# Reshaping a minibinder against a helix-turn-helix regulator

The starting design was a 63-residue minibinder with two helices, set against a helix-turn-helix transcriptional regulator from Actinomycetes. Every structure and outcome here was computed, with each verdict drawn from a prediction of the interface rather than an assay.

Target sequence, possibly one domain of the protein: MSIEPSWRVCPDEITPSHVCPTETAAHHAARLLAQGPGRDWRLRDLANLVHLSTSQLGRAFSQSFGMPPMRYLAHVRAHRLAELLVETDLPIGVAMTRVGWRNRGHAARQFTAIIGVSPSAYRLTATQRASLKCPCCGQRSELPR

Starting binder: VKIATATFADDYEGFLKDFLEMYLDAKESGNEDEAKDLKDDYEDYKEDYIMWRAWLAEKEAEQ

A model of the two together, with the target as the first chain:
């Protein structure tokens, strides 16, 4: 039996005949993190919100998402930062604070580990890719390594 | 929102070491608010790691 990746979100609003799974405590916690990554989350506070101990949350979250909850939050923050770096001209430090990272060194290391490049390199590469978009489909060209 | 899972045990240990180093640097610089934030982050990330390792061990034992 395969374990489904639990990071997927089921769309349910437009197609009334579509049936979505019942939300679990782990999915509820993930939604809370995704909706407010800028909040000063502590593991204990998240667990309390979904009425679990930290051990119960960690187990349920790992079962559902293949990673523990604070690591998941780092992924949410990293992808939200990546969006801000492309969509806005915010200084990188301001964008980091917006997604909930208060230490710039920590933020840069977490982002790089998750995304594969530094925040500044990501913004630069995304800007160059936008300038080199394929005229046929709008897809970005990869920059040389 | 689709999130790729790319992080493994070696990454966790690297992050814990980095947190500790940044914490010690903040303490030496007298940045007590930063040191507290880094210590709190370290403790949560460490608890995450311990829970993740326990879950992996249970998955392996189900063989």
């Amino acid at each position: 039996m395969s374990i489904e990746p639990s990071w997927r979100v089921c769309p349910d609003e437009i197609t009334p005949s579509h049936v979505c799974p019942t939300e679990t405590a782990a999915h509820h916690a993930a939604r809370l993190l995704a909706q407010g990554p800028g909040r000063d989350w502590r593991l204990r506070d998240l667990a309390n919100l979904v009425h679990l101990s930290t051990s119960q949350l960690g187990r349920a979250f790992s079962q559902s998402f293949g990673m523990p909850p604070m690591r998941y939050l780092a992924h949410v923050r990293a992808h939200r930062l990546a969006e801000l770096l492309v969509e806005t001209d915010l200084p990188i430090g301001v964008a980091m604070t917006r997604v909930g990272w208060r230490n710039r060194g920590h933020a840069a290391r977490q982002f790089t580990a998750i995304i594969g490049v530094s925040p500044s390199a990501y913004r630069l590469t995304a800007t160059q890719r936008a300038s080199l978009k394929c005229p046929c489909c709008g897809q970005r060209s990869e920059l040389p390594r | 929102v689709k999130i790729a899972t790319a992080t493994f045990a070696d990454d966790y240990e690297g992050f814990l070491k980095d947190f500790l180093e940044m914490y010690l640097d903040a303490k030496e610089s007298g940045n007590e608010d930063e040191a507290k934030d880094l210590k709190d982050d370290y403790e949560d990330y460490k608890e995450d790691y311990i829970m993740w390792r326990a879950w992996l061990a249970e998955k392996e034992a189900e063989q």

The binder's second helix supplied most of the interface. Its acidic residues D37, D41, D44 and E58 formed salt bridges with target arginines, while D44 and D48 hydrogen-bonded to the target backbone. Toward the end of that helix, M51, W52 and W55 covered the target's surface from S55 to P68. On the first helix, Y12 lay against target P68 and R71, and D18, F19 and M22 met the target helix carrying G105, H106 and R109.

Each trial made substitutions in the best binder so far, called the reference. Residues belong to the binder unless marked as the target's.

1. The Y12E, D44Y and W52I variant was predicted to lose a great deal of affinity. In the reference, Y12 and W52 flanked target P68, while D44 paired with target R42 and hydrogen-bonded to the backbone of target L43. The variant could not be placed reliably, so its contacts were unknown. Removing aromatic rings and replacing a small acid with a bulky tyrosine could each have hurt, and the starting design remained the reference.

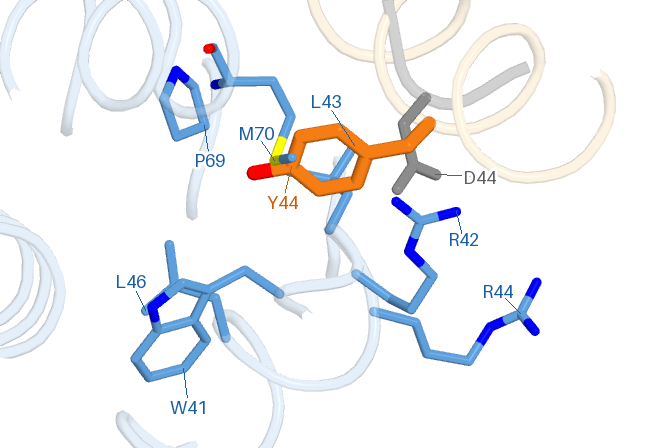
D44Y is laid onto the earlier design's pose near target R42, L43 and M70, with the old side chain gray, the new one orange and target residues blue. The close-ups each come from a single predicted structure, whose polar contacts are dashed; some don't hold up in repeat predictions, and the text doesn't count them.

2. The F19V and D40R mutant was expected to bind the target more avidly than the reference. On the second helix, D40 had only grazed target R42. The longer arginine formed a salt bridge with the target's own D40 and lay against target R42 despite their like charges. Valine gave up most of F19's contact with target H106, but Y45 gained a hydrogen bond to that histidine. D41, meanwhile, lost its bridge to target R42. The new charge pair was a plausible source of the gain, though neither substitution was tested alone. Both were carried forward.

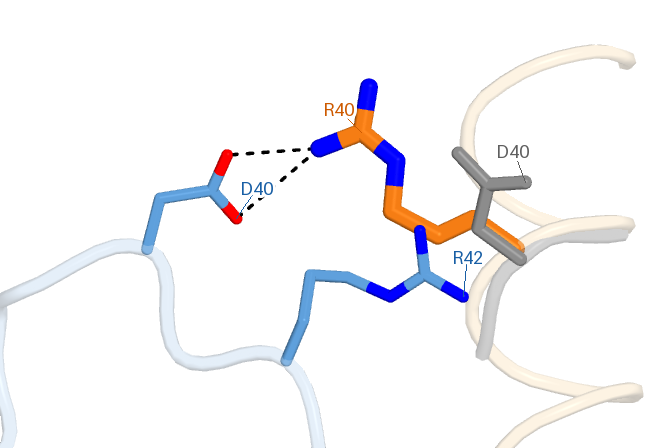
Binder substitution D40R is shown beside target D40 and R42.

3. Once D18S, D44K and M51L were made, the modelled interaction was undermined. Serine reduced a salt bridge with target R109 to a hydrogen bond, and leucine touched target T54 and S55 where methionine had spanned target L43, S55 and G58. K44 abandoned target R42 and L43 in favor of target D40 and the backbone of target W41. The new partners apparently did not repay the losses, and the substitutions were dropped.

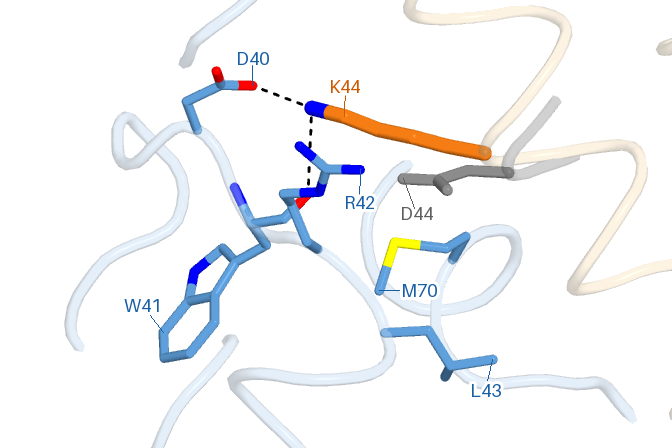
D44K is shown among target D40, W41, R42 and L43.

4. M51N with W55Y strengthened predicted binding. Both sat late in the second helix, facing a target helix. Asparagine traded methionine's nonpolar contacts for a hydrogen bond to the backbone of target T54. Tyrosine lost tryptophan's hydrogen bond to target Q63 but stayed against target S62 and Q63 and also reached target R59. This largely polar stretch may have suited the smaller, more polar pair, and both joined the reference.

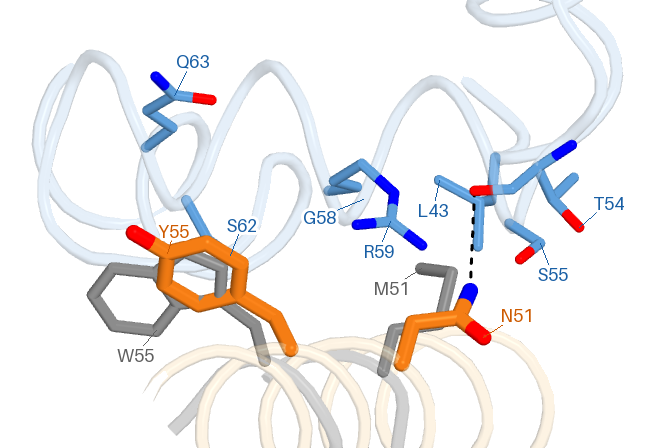
W55Y and M51N are shown with target T54, S55, R59, S62 and Q63.

5. The R40Y and D44V variant was computed to bind far worse. Tyrosine hydrogen-bonded to target R42 but lost the salt bridge to target D40. Valine touched target M70, yet its hydrocarbon side chain could neither pair with target R42 nor bond to the backbone of target L43. Losing neighboring charge pairs on the same target loop probably explained the drop, and neither change was kept.

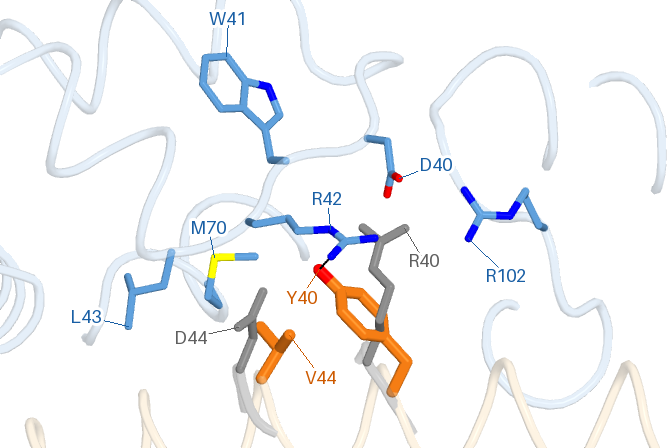
R40Y and D44V are shown near target D40, R42, L43 and M70.

6. The D11N and D48A variant lost much of its predicted affinity. D11, in a loop, had formed a salt bridge with target R71, whereas neutral asparagine found no lasting partner. D48 had nestled against target P68, P69 and M70 and hydrogen-bonded to the backbone of target M70 and R71. Aspartate is well suited to capping the exposed amide groups at the start of a helix, its likely role here. Alanine only brushed target L43 and P68, and the reference stood.

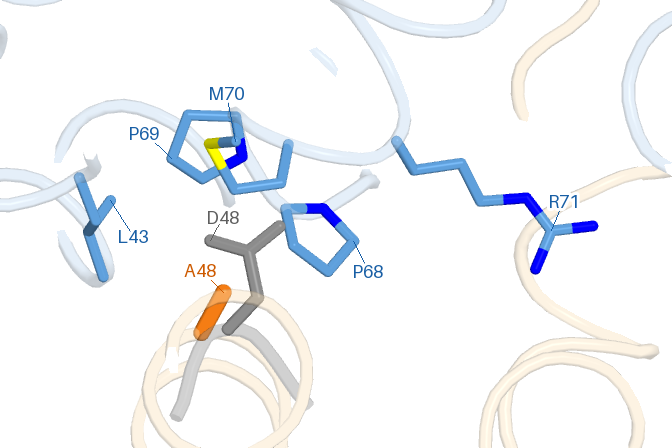
D48A is shown with target L43, P68, P69, M70 and R71.

7. The E43Q and D44N mutant was expected to bind less avidly than the reference. E43 had had only marginal contact with target R42 to lose. Asparagine, close to aspartate in shape, preserved the hydrogen bond from position 44 to the backbone of target L43 but not the salt bridge to target R42. That suggested the charge itself mattered, although D37 also lost its bridge to target R102. The pair was discarded.

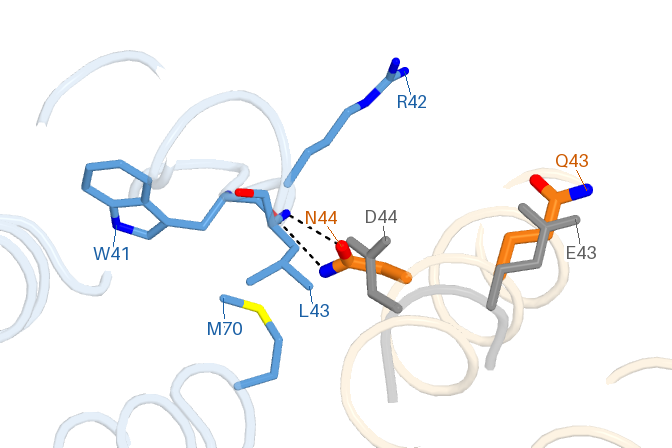
D44N and E43Q are shown beside target R42, L43 and M70.

8. With R40N and D44S in place, the computed interaction was weakened. N40 still rested against target R42, and S44 still bonded to the backbone of target L43, but the salt bridges to target D40 and R42 were gone. Relieving R40's closeness to target R42 and R102, both positive, apparently did not compensate. Neither substitution was retained.

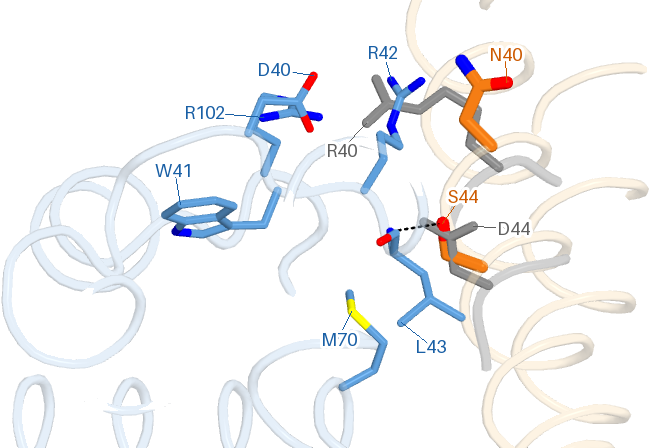
D44S and R40N are shown with target D40, R42, L43 and R102.

9. E34Q with D44F sharply weakened predicted binding. E34, early in the second helix, had hydrogen-bonded to target N103, something glutamine could in principle also do. Phenylalanine was the more drastic change, putting a large nonpolar ring where aspartate had met target R42 and the neighboring backbone. No dependable pose emerged to confirm that suspicion, and the reference was unchanged.

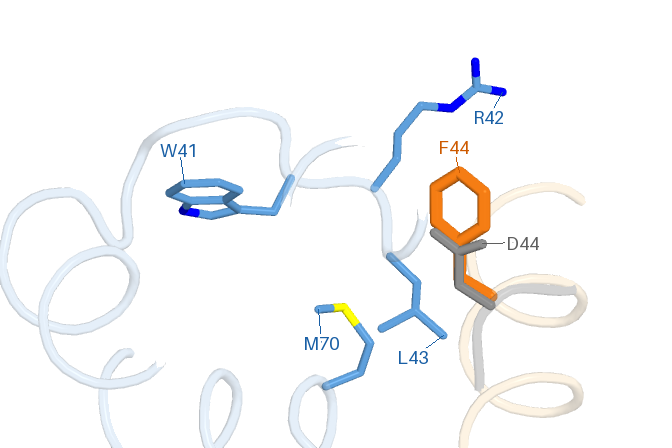
D44F is shown with target W41, R42, L43 and M70.

10. The D37E, E43Y and E58P variant was modelled to bind far worse. E37 maintained the salt bridge to target R102, while Y43 made no consistent contact. Proline removed the bridge from position 58 to target R59 and, lacking a backbone amide hydrogen, may also have frayed the end of the second helix. D41 regained its bridge to target R42 as D44 fitted less closely against that arginine. With such mixed changes the cause remained uncertain, and all three were dropped.

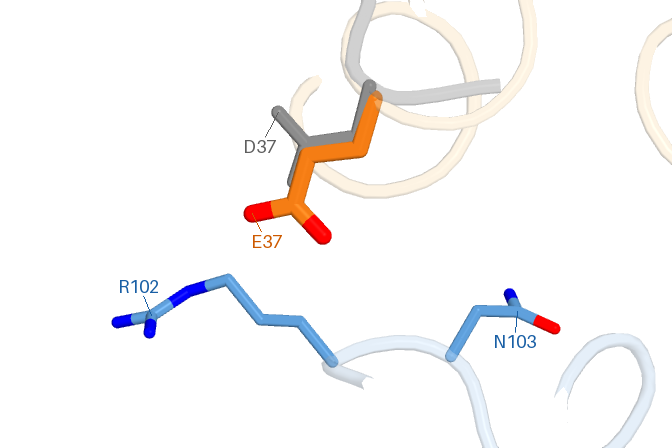
D37E is shown next to target R102 and N103.

11. The R40Y and Y55N variant suffered a large loss of predicted affinity. Y40 leaned on target R42 without replacing arginine's bridge to target D40. N55 touched only target R59, whereas the tyrosine ring had also covered target S62 and Q63. D44 and D48 were both intact, so they were apparently not enough on their own. The reference stayed.

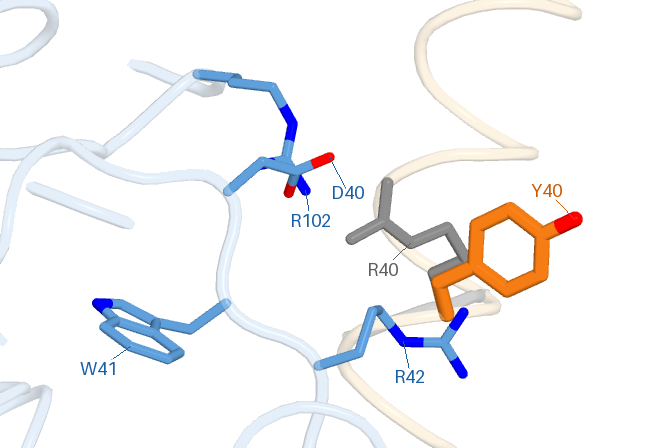
R40Y is shown among target D40, W41, R42 and R102.

12. The D37F and D44F mutant was expected to bind far less avidly than the reference. These second-helix aspartates had paired with target R102 and R42, respectively, and phenylalanine offered neither their charge nor their hydrogen bonding. The binder's placement was too uncertain to read new contacts, but a mismatch with these charged target loops was a reasonable inference. Both changes were set aside.

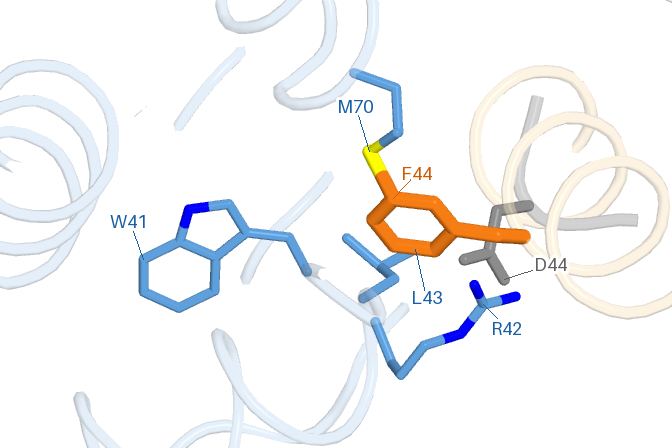
D44F is shown near target R42, L43 and M70.

13. Once F8H and D44L were made, the predicted interaction was badly undermined. F8, in the loop before the first helix, had rested on target P68 and R71, and histidine held on to neither. Leucine fitted against target R42, L43 and M70 but made none of aspartate's polar bonds, suggesting that filling the space was insufficient. D37's bridge to target R102 and Y45's hydrogen bond to target H106 also disappeared. The variant was not kept.

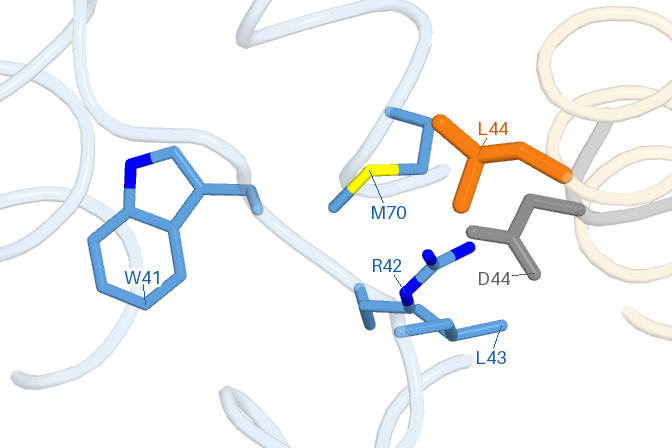
D44L is shown beside target W41, R42, L43 and M70.

14. D44A with E47D greatly weakened modelled binding. Alanine made no stable contact with the target. One helical turn along, E47 had reached target L43 and hydrogen-bonded to target T54, but aspartate, shorter by a methylene group, only skimmed target L43. The binder also shifted on the target, perhaps because the middle of its second helix had lost adjacent footholds. The reference remained in place.

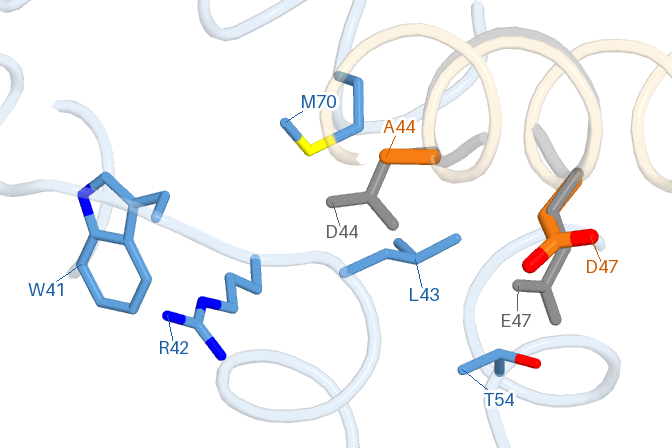
D44A and E47D are shown with target R42, L43, T54 and M70.

15. The F8I, V19I and D48F variant was predicted to bind far worse. F8 had lain against target P68 and R71, while V19 had hardly reached target H106. Phenylalanine at 48 could not reproduce aspartate's bonds to the backbone of target M70 and R71, and may have been too large for the site. That reading agreed with trial 6, but there was no trustworthy pose to check it against. None of the three was adopted.

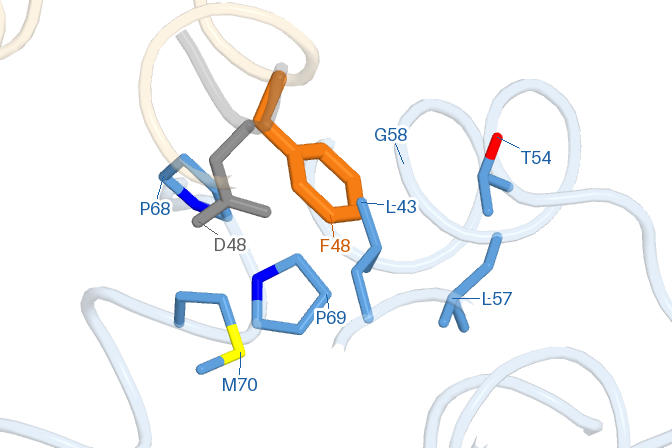
D48F is shown among target L43, T54, P68, P69 and M70.

16. The F15E, D18G and Y45M variant gained predicted affinity. On the first helix, F15 had sat against target H106 and Q110, whereas glutamate formed a salt bridge with target R71. D18 by now only grazed target R109, as did glycine. Methionine gave up Y45's contact with target M70 and its hydrogen bond to target H106, but D41 now bonded to that histidine, V19 settled against it, and D44 met target M70. The new charge pair and the rearrangement may both have helped, and all three substitutions entered the reference.

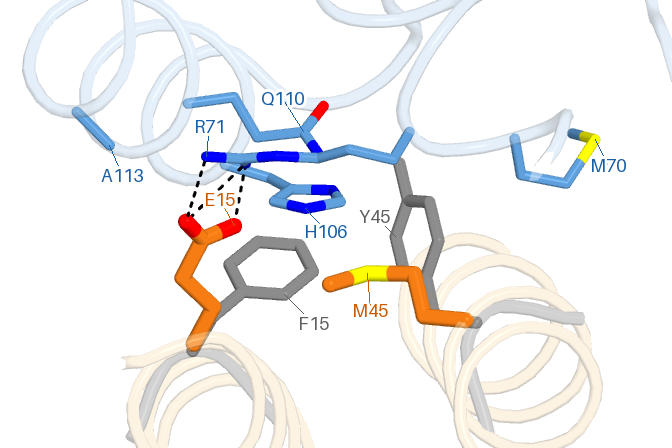
F15E and Y45M are shown with target M70, R71, H106 and Q110.

17. The F8V, L20K and E34S mutant was expected to bind much as the reference did. Valine loosened the loop's contact with target M67, P68 and R71 and lost its backbone hydrogen bond to target G66, though Y12 moved against target P68 and may have compensated. Serine lost E34's hydrogen bond to target N103, and position 20 had no regular partner before or after. With no clear gain, the reference was retained.

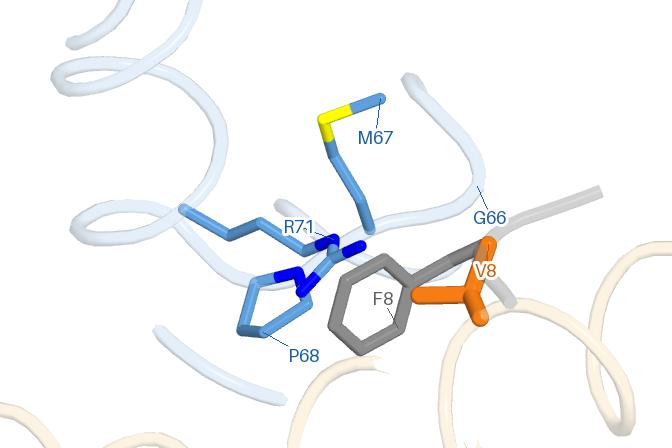
F8V is shown beside target G66, M67, P68 and R71.

18. After E13G and D33K were made, the computed interaction was essentially preserved. Neither E13 on the first helix nor D33 on the second had engaged the target consistently. Glycine did not either, and lysine came near target R102 with little apparent penalty for the like charge, perhaps because its flexible side chain could turn toward water. Y12 again picked up target P68. The changes were not carried forward.

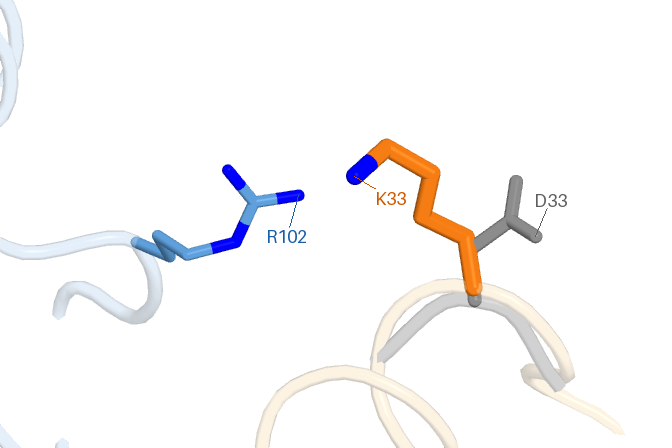
D33K is shown near target R102.

19. F8V with K59L left predicted binding about unchanged. Valine kept contact with target R71 but let go of target G66, M67 and P68, while position 59, late in the second helix, stayed out of the interface. Y12 met target P68 and D48 met target P69, possibly offsetting the smaller side chain at position 8. The reference was kept.

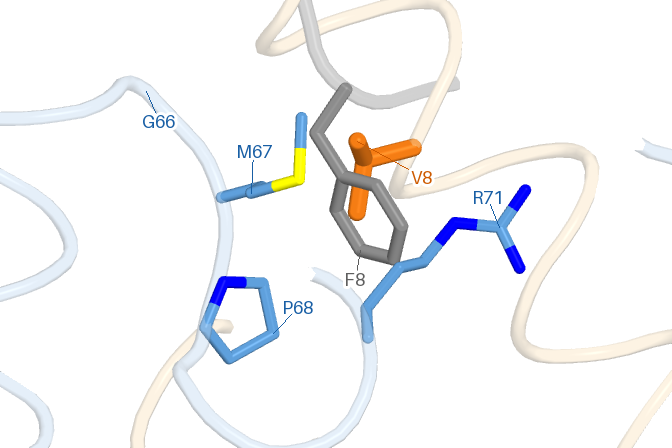
F8V is shown with target G66, M67, P68 and R71.

The best design overall came from trial 16 and carried F15E, D18G, F19V, D40R, Y45M, M51N and W55Y. Its interface was modelled with confidence, and it was predicted to bind far better than the starting design.

Final binder: VKIATATFADDYEGELKGVLEMYLDAKESGNEDEAKDLKRDYEDMKEDYINWRAYLAEKEAEQ

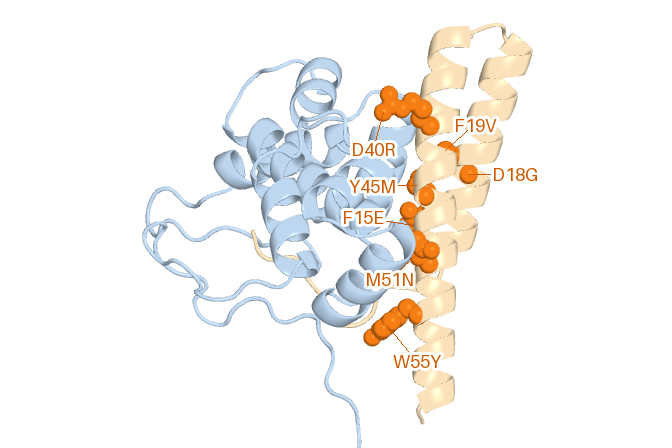
The whole final complex is shown with the target pale blue, the binder pale orange and the side chains that differ from the start as orange spheres.

Against this target, the predictions favored a helix presenting acids to arginines and to exposed backbone, centered on aspartates at 44 and 48. Every variant that replaced either fared worse, although each also carried other substitutions. At 44, variants with polar replacements that still hydrogen-bonded to the target backbone lost less than those with aliphatic or aromatic ones. An aromatic ring at either position always coincided with an unreliable pose.

Around that center, the favored designs had a glutamate at 47 long enough to reach target T54, and acids at 15, 37 and 58 facing target R71, R102 and R59. Position 40 was the exception to the acidic pattern, with arginine pairing with target D40. Asparagine at 51 supplied another bond to the target backbone, and tyrosine at 55 covered target R59, S62 and Q63. Near target H106, the predictions accepted smaller side chains in place of the aromatics at 15, 19 and 45.

Positions 13, 20, 33, 34 and 59 each tolerated a change, as did position 8 with valine. What the predictions argued against was trading the interface's charge pairs and backbone hydrogen bonds for hydrophobic bulk and, more tentatively, cutting back the reach of E47 or Y55 or putting proline into the binding helix.